Interviewer: How does a binder grip a mostly greasy patch of helices and loops, with arginines at one edge? The target is a bacterial polyketide cyclase: MALYSFTTIWRVTAPVQSVWDAIARPEEWPVWWRGVEAVEVLHPGDSAGLGARRRFTFRSRLPYRLIFEMETTHLAPPHVLIGRAEGELRGVGCWQLAESAAMQGPVTLVRYDWNVETTRRWMNLLAPLARPIFAWNHDIIMAWGGQGLARLLGAQLLLFDEEGSTLEPI

The starting minibinder is: SEEKIKKLVELISKLGDFIENHGDDEEAAEEMKRRRKEVIEAFKKIPSEETFEEIYEELKNEDNNPLKQFFAQALLIIFRKQQ

The predicted pose of the binder on its target:
Amino acid sequence: MALYSFTTIWRVTAPVQSVWDAIARPEEWPVWWRGVEAVEVLHPGDSAGLGARRRFTFRSRLPYRLIFEMETTHLAPPHVLIGRAEGELRGVGCWQLAESAAMQGPVTLVRYDWNVETTRRWMNLLAPLARPIFAWNHDIIMAWGGQGLARLLGAQLLLFDEEGSTLEPI
Amino acid sequence: SEEKIKKLVELISKLGDFIENHGDDEEAAEEMKRRRKEVIEAFKKIPSEETFEEIYEELKNEDNNPLKQFFAQALLIIFRKQQ
């Protein structure tokens, strides 16, 4: 079993509600988030979106597509969105949004924690070889997300920071 | 040096094909570990980043098995980070 833990920080010059509206509508991610190839709604969830299940298809610079489902398990608009992953990845993604005031208007700090394990036998057995590329791919996807979000909202991405699983020598 | 390139390309190509056919087979776990070791040992003999670029280009021209390109890129990333 190979475990991956990533923390992404975006600081965006936009109100927290605007950032929330973009993040909480994953069906629209392919429009603004480079690398999100498709998002298919499998189940809409309740009126607040709890229990919604979606299939995500991600593709970065590699021809390999990463496909997994996310179920929304917790919502506290406009600050917290938590989903559980199933499929090729299993685990939890947690969005946390906080607004602060700055001289030029509101700034939203976005934190995304991605804590997953691979479920395929070969991915687990070959993790020493595969770990660096999953880390690289996650960094690219999240960088594209921050850039796309800022562009969507007519805002500036003041900060993109990515912390991930430490690479061990092979 | 040309021999080291051919060997690593061969090992990556064979690993990609093996995963395609047996990657989730429980009984293939020991063979997968053996192939992992062979790839790592051949990787350690590669002298430069330019050599990995040649390996990637050779595997890029192979058929539709994206796992070959996947592992070639992974090794390039590892090599760069170890510099």
């Amino acid at each position: 079993m190979a475990l991956y833990s990533f923390t992404t920080i975006w600081r965006v010059t936009a109100p927290v509600q605007s950032v929330w509206d973009a993040i909480a509508r994953p069906e629209e991610w392919p429009v603004w988030w480079r690398g999100v190839e498709a998002v298919e709604v499998l189940h809409p969830g309740d009126s607040a979106g709890l229990g919604a299940r979606r299939r995500f298809t991600f593709r970065s610079r590699l021809p390999y597509r990463l496909i997994f489902e996310m179920e929304t398990t917790h919502l506290a608009p406009p600050h917290v969105l938590i989903g559980r992953a199933e499929g090729e990845l299993r685990g939890v993604g947690c969005w946390q949004l906080a607004e602060s005031a700055a001289m030029q208007g509101p700034v939203t700090l976005v934190r995304y924690d991605w804590n997953v394990e691979t479920t395929r036998r070969w991915m687990n057995l070959l993790a020493p070889l595969a770990r660096p590329i999953f880390a690289w791919n996650h960094d690219i996807i999240m960088a594209w997300g921050g850039q796309g979000l800022a562009r969507l909202l007519g805002a500036q991405l003041l900060l993109f920071d990515e912390e991930g699983s430490t690479l061990e020598p092979i | 040096s040309e021999e080291k390139i051919k060997k690593l390309v061969e090992l990556i190509s064979k690993l990609g094909d093996f995963i395609e056919n047996h990657g989730d087979d429980e009984e293939a776990a020991e063979e997968m570990k053996r192939r992992r070791k062979e790839v790592i040992e051949a990787f350690k003999k590669i002298p430069s980043e330019e050599t990995f670029e040649e390996i990637y280009e050779e595997l890029k021209n192979e058929d539709n098995n994206p796992l070959k390109q996947f592992f070639a890129q992974a090794l390039l990333i590892i090599f760069r980070k170890q510099q």

Designer: It must fit nonpolar side chains closely without stranding polar groups. All structures and binding outcomes here are computed estimates, not measurements.

Interviewer: The first round is I19Q+F70Y. Binder I19 touches target W122 and L126, while F70 meets target A130, I133 and F134.

Designer: Predicted binding is far weaker, with no reliable pose. Both substitutions add polar groups at nonpolar contacts, which may be costly.

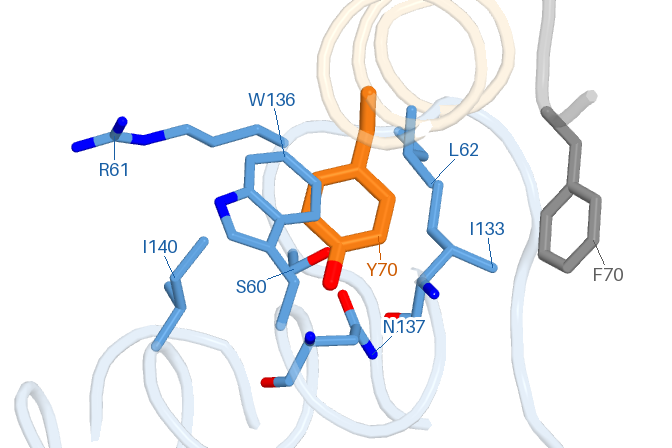
F70Y overlaid on the earlier pose near target L62, I133 and W136, with the old side chain gray, the new orange and target residues blue. Dashes in these pictures mark polar contacts in a single prediction; some don't hold up in repeat predictions, and the text doesn't count them.

Interviewer: What about I19F+V39A+F70L, where V39 rests against target L129?

Designer: It is predicted to bind far worse, and its placement is uncertain. All three remain nonpolar, so shape probably matters too.

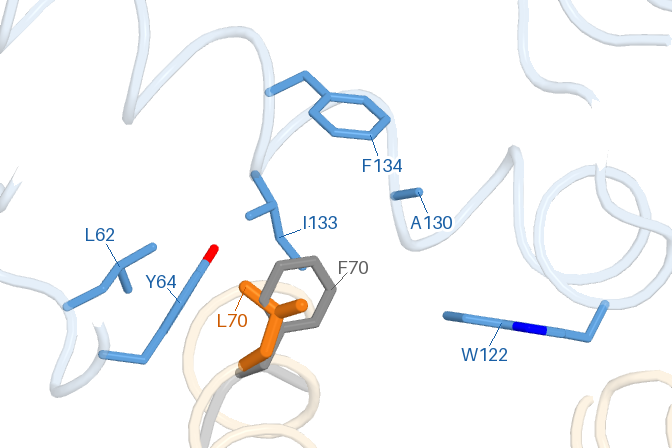
F70L beside target A130, I133 and F134.

Interviewer: And D24W+R36L+K44V+K81L? D24 forms a salt bridge with target R120, R36 hydrogen-bonds to target L125's backbone, K44 grazes target I170, and K81 touches target L167.

Designer: That is predicted to be very harmful. No dependable pose emerges; losing the polar anchors is one possible cause.

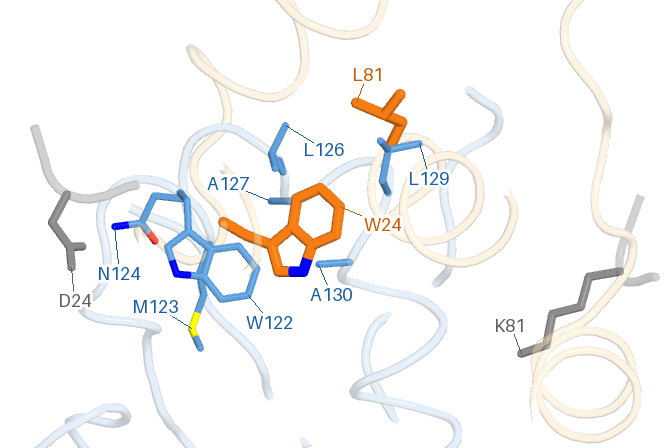
D24W+K81L overlaid on the earlier pose, with target W122, L126 and L129.

Interviewer: F70W+F71L changes neighbouring rings. F71 lies against target W122, L126 and L129.

Designer: Predicted binding is about unchanged, so the start remains the incumbent, our running best. W70 spreads across target L62, Y64, W122, A130 and I133, while L71 only brushes target L126. Gain and loss may cancel.

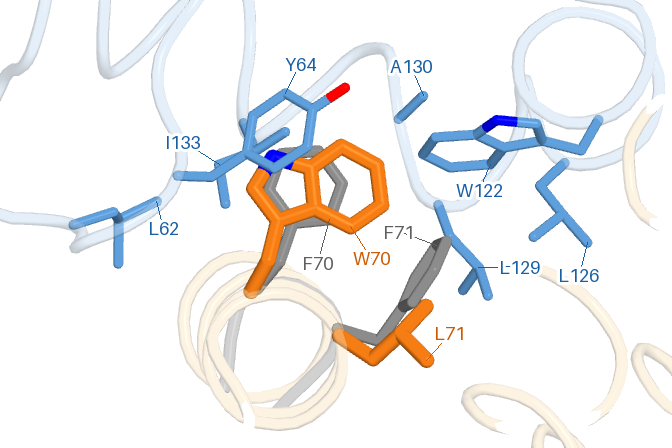
F70W+F71L among target Y64, W122, L126 and I133.

Interviewer: What of R36Q+L67H? Besides its hydrogen bond, R36 touches target L126 and P128; L67 meets target Y64 and W122.

Designer: The pair is predicted to bind far better and becomes the incumbent. Q36 hydrogen-bonds to the backbone of target L125 and L129. H67 keeps leucine's partners and hydrogen-bonds to target Y64. Adding polar bonds while preserving packing probably helps, though either substitution could be responsible.

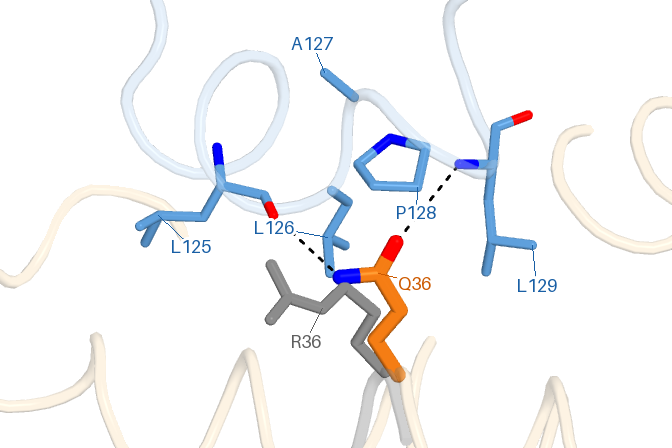
R36Q beside target L125, P128 and L129.

Interviewer: Next is I19V+E62R. I19 contacts target W122 and L126; binder E62, on helix 3, has no steady partner.

Designer: It is predicted to be harmless, without gain, and the incumbent stays. V19 keeps only target W122 and R62 makes no lasting contact, suggesting isoleucine's extra reach is dispensable.

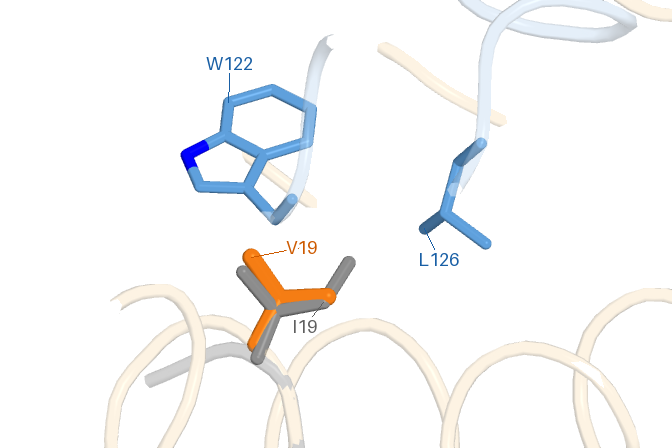
I19V near target W122 and L126.

Interviewer: And G16A+E26P+I40L+Q82N? G16 lacks steady contact, E26 touches target R121, I40 meets target L129 and I170, and Q82 grazes that same I170.

Designer: This is expected to be a weaker binder. P26 retains its partner, A16 and N82 have none, and L40 scarcely reaches target L129. Q36 also loses its bond to target L125, so helix 2 may sit less snugly.

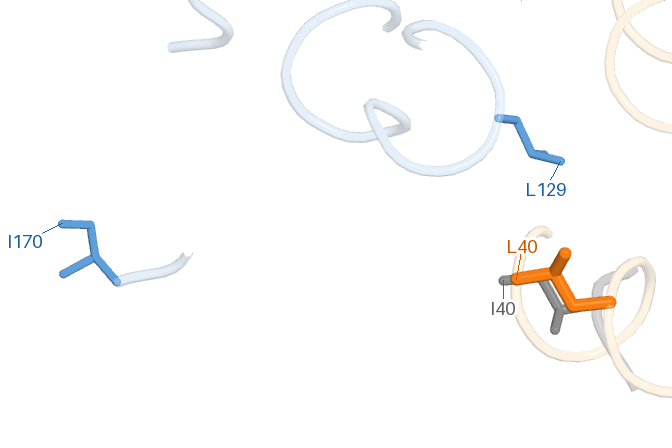
I40L near target L129 and I170.

Interviewer: How does A29E+I40F fare? Both sit on helix 2, with A29 against target L125.

Designer: Predicted binding is weaker. E29 still touches target L125, and F40 trades target I170 for P128 while keeping L129. These contacts don't explain the decline.

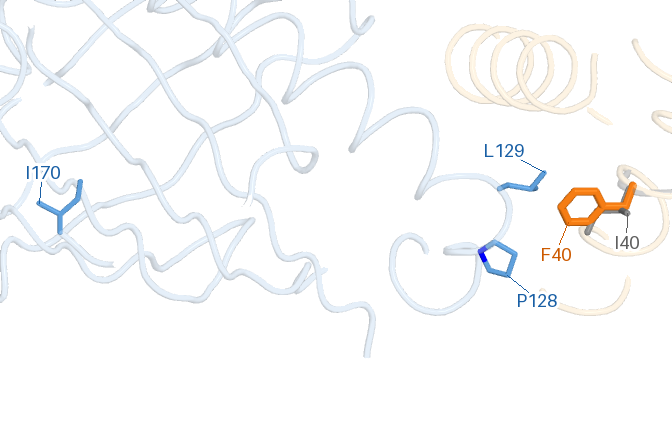
I40F with target P128, L129 and I170.

Interviewer: What about A29I+F71M, changing that alanine and the ring against target W122, L126 and L129?

Designer: It is predicted to bind much worse, with no trustworthy pose. Branched isoleucine might crowd the interface, or flexible methionine might replace the ring poorly.

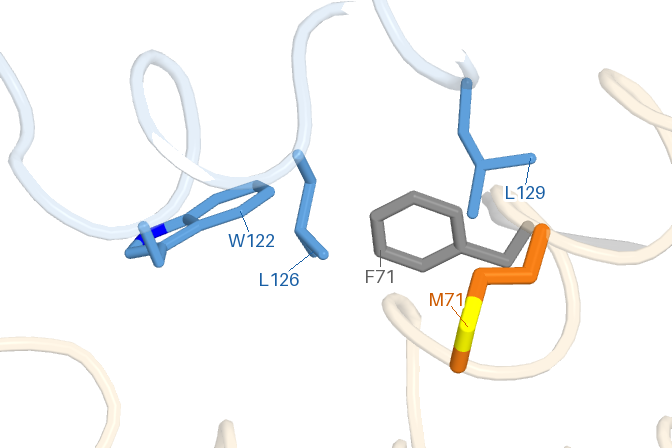
F71M among target W122, L126 and L129.

Interviewer: I19V+A29E+L59V+I77L revisits two substitutions. Binder L59 has no steady contact, and I77 meets target P132, I133 and W136.

Designer: The set is predicted to be helpful, and all four carry forward. V19 touches target W122, E29 and L77 keep their positions' partners, and V59 has none. Binder A74 gains target L129, while H67 loses target Y64. Subtle repacking may be responsible, but no substitution is isolated.

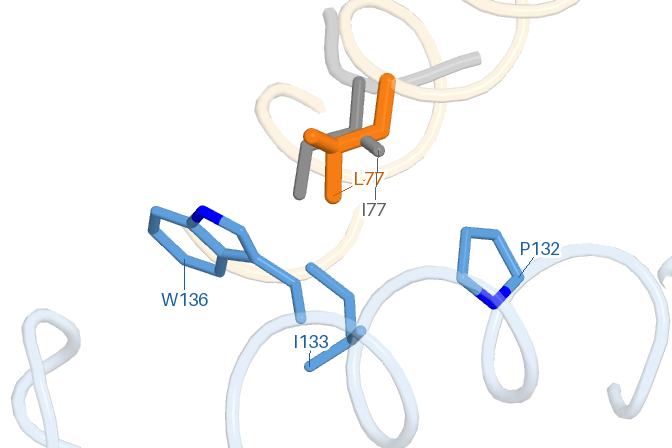
I77L against target P132, I133 and W136.

Interviewer: Then Q36M+I40F+Q69M? Q36 now bonds to target L125's backbone and touches L126, P128 and L129. I40 contacts target I170, and Q69 target P63.

Designer: Predicted binding is stronger, making this the incumbent. M36 keeps the packing without the hydrogen bond, F40 covers target P128 and L129, and M69 meets target P63. Broader nonpolar coverage may compensate for the bond. I40F also appeared in a losing pair, so context seems to matter.

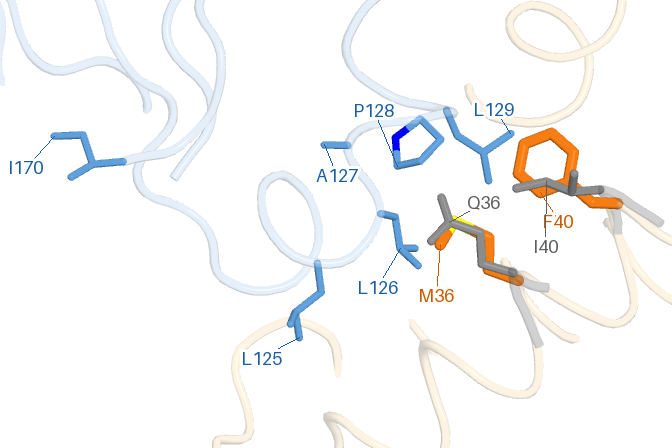
Q36M+I40F beside target L126, P128 and L129.

Interviewer: And M36Q+V39M? M36 lies on target L126, P128 and L129, while V39 now lacks a steady partner.

Designer: It is predicted to bind about equally, so the incumbent holds. Q36 touches target L126 and L129, and M39 also reaches L129, perhaps offsetting the lost P128 contact.

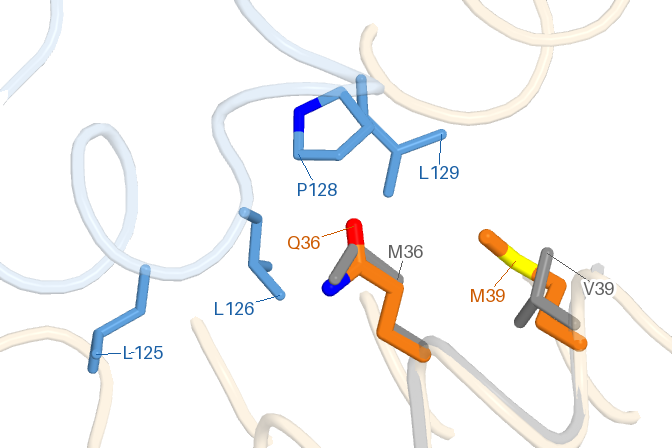
M36Q+V39M near target L126, P128 and L129.

Interviewer: What of K33L+M36Q, where K33 only skims target L125?

Designer: The pair is predicted to be harmless but isn't kept. L33 settles against target L125, and Q36 retains methionine's partners. Both rounds with M36Q suggest that methionine isn't essential there.

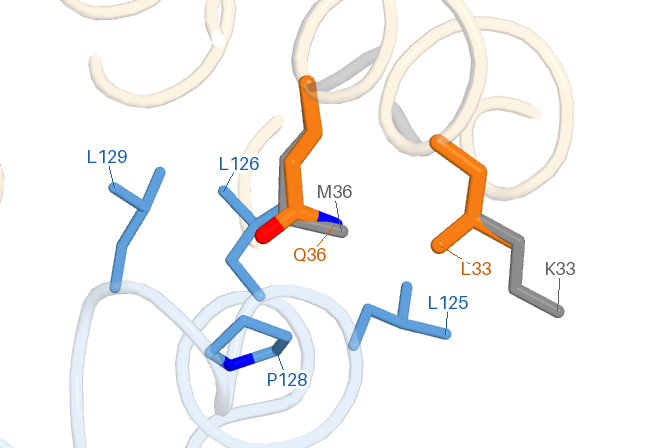
K33L+M36Q near target L125, L126 and P128.

Interviewer: How about F40N+N65A? F40 covers target P128 and L129; N65, in a binder loop, brushes target P63.

Designer: This is expected to be a far weaker binder. Neither new residue holds a target contact. Losing the ring's packing is the likelier cause, though alanine could also disturb the loop.

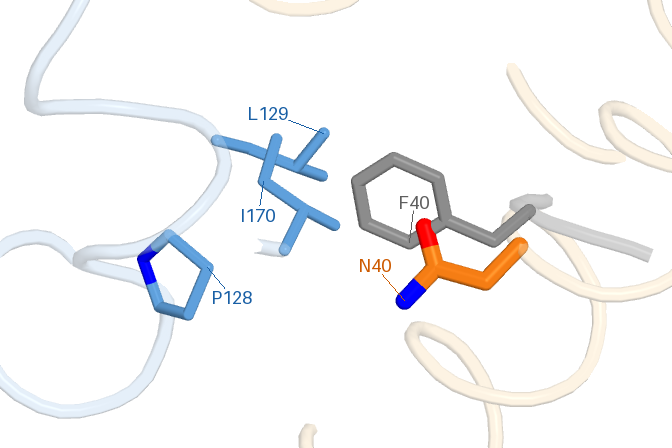
F40N with target P128, L129 and I170.

Interviewer: And N64L+H67W+F70Y? Binder N64 grazes target P63, H67 touches target W122, and F70 meets target Y64, W122, A130 and I133.

Designer: It is predicted to be severely harmful, leaving no credible pose. Tryptophan may crowd the site, or tyrosine may bury an unpaired hydroxyl. Both rounds with F70Y fare badly, but neither tests it alone.

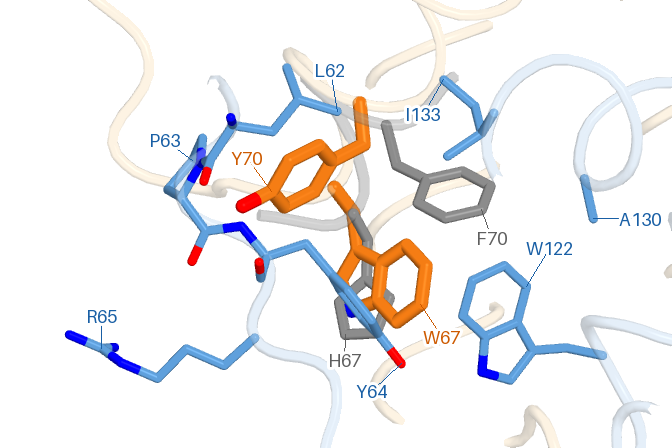
H67W+F70Y overlaid on the earlier pose near target Y64, W122 and I133.

Interviewer: Which design comes out best?

Designer: The one carrying I19V+A29E+R36M+I40F+L59V+L67H+Q69M+I77L, predicted to bind far better than the start: SEEKIKKLVELISKLGDFVENHGDDEEAEEEMKRRMKEVFEAFKKIPSEETFEEIYEEVKNEDNNPHKMFFAQALLLIFRKQQ

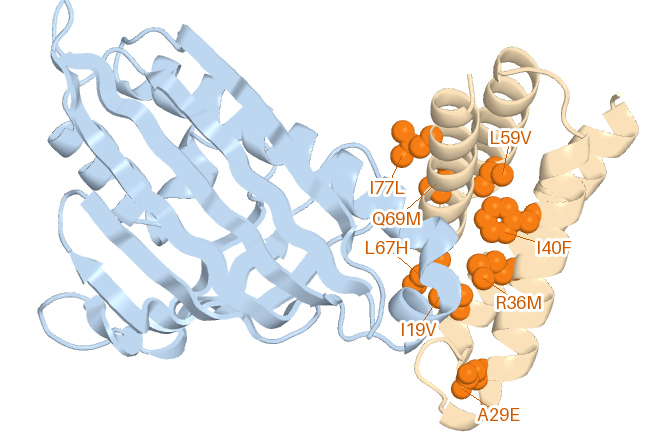
The final complex, with the target pale blue, the binder pale orange and side chains that differ from the start as orange spheres.

Interviewer: So what does this target want?

Designer: The predictions favor a fitted nonpolar face. On binder helix 4, F70 and F71 cover target W122, L126, L129 and I133, while aliphatic L77 meets target P132 and W136. On helix 2, they favor methionine or glutamine at 36 and, in the final context, phenylalanine at 40, over target P128 and L129. Binder H67 and valine or isoleucine at 19 flank target W122. At the edge, binder G23 hydrogen-bonds to that tryptophan's backbone, and acidic D24 and E26 pair with target R120 and R121.

Since substitutions come in groups, the cautions are tentative. The predictions disfavor tyrosine or leucine at binder position 70, glutamine or phenylalanine at 19, asparagine at 40, methionine at 71, tryptophan at 67, and making the charged edge greasy.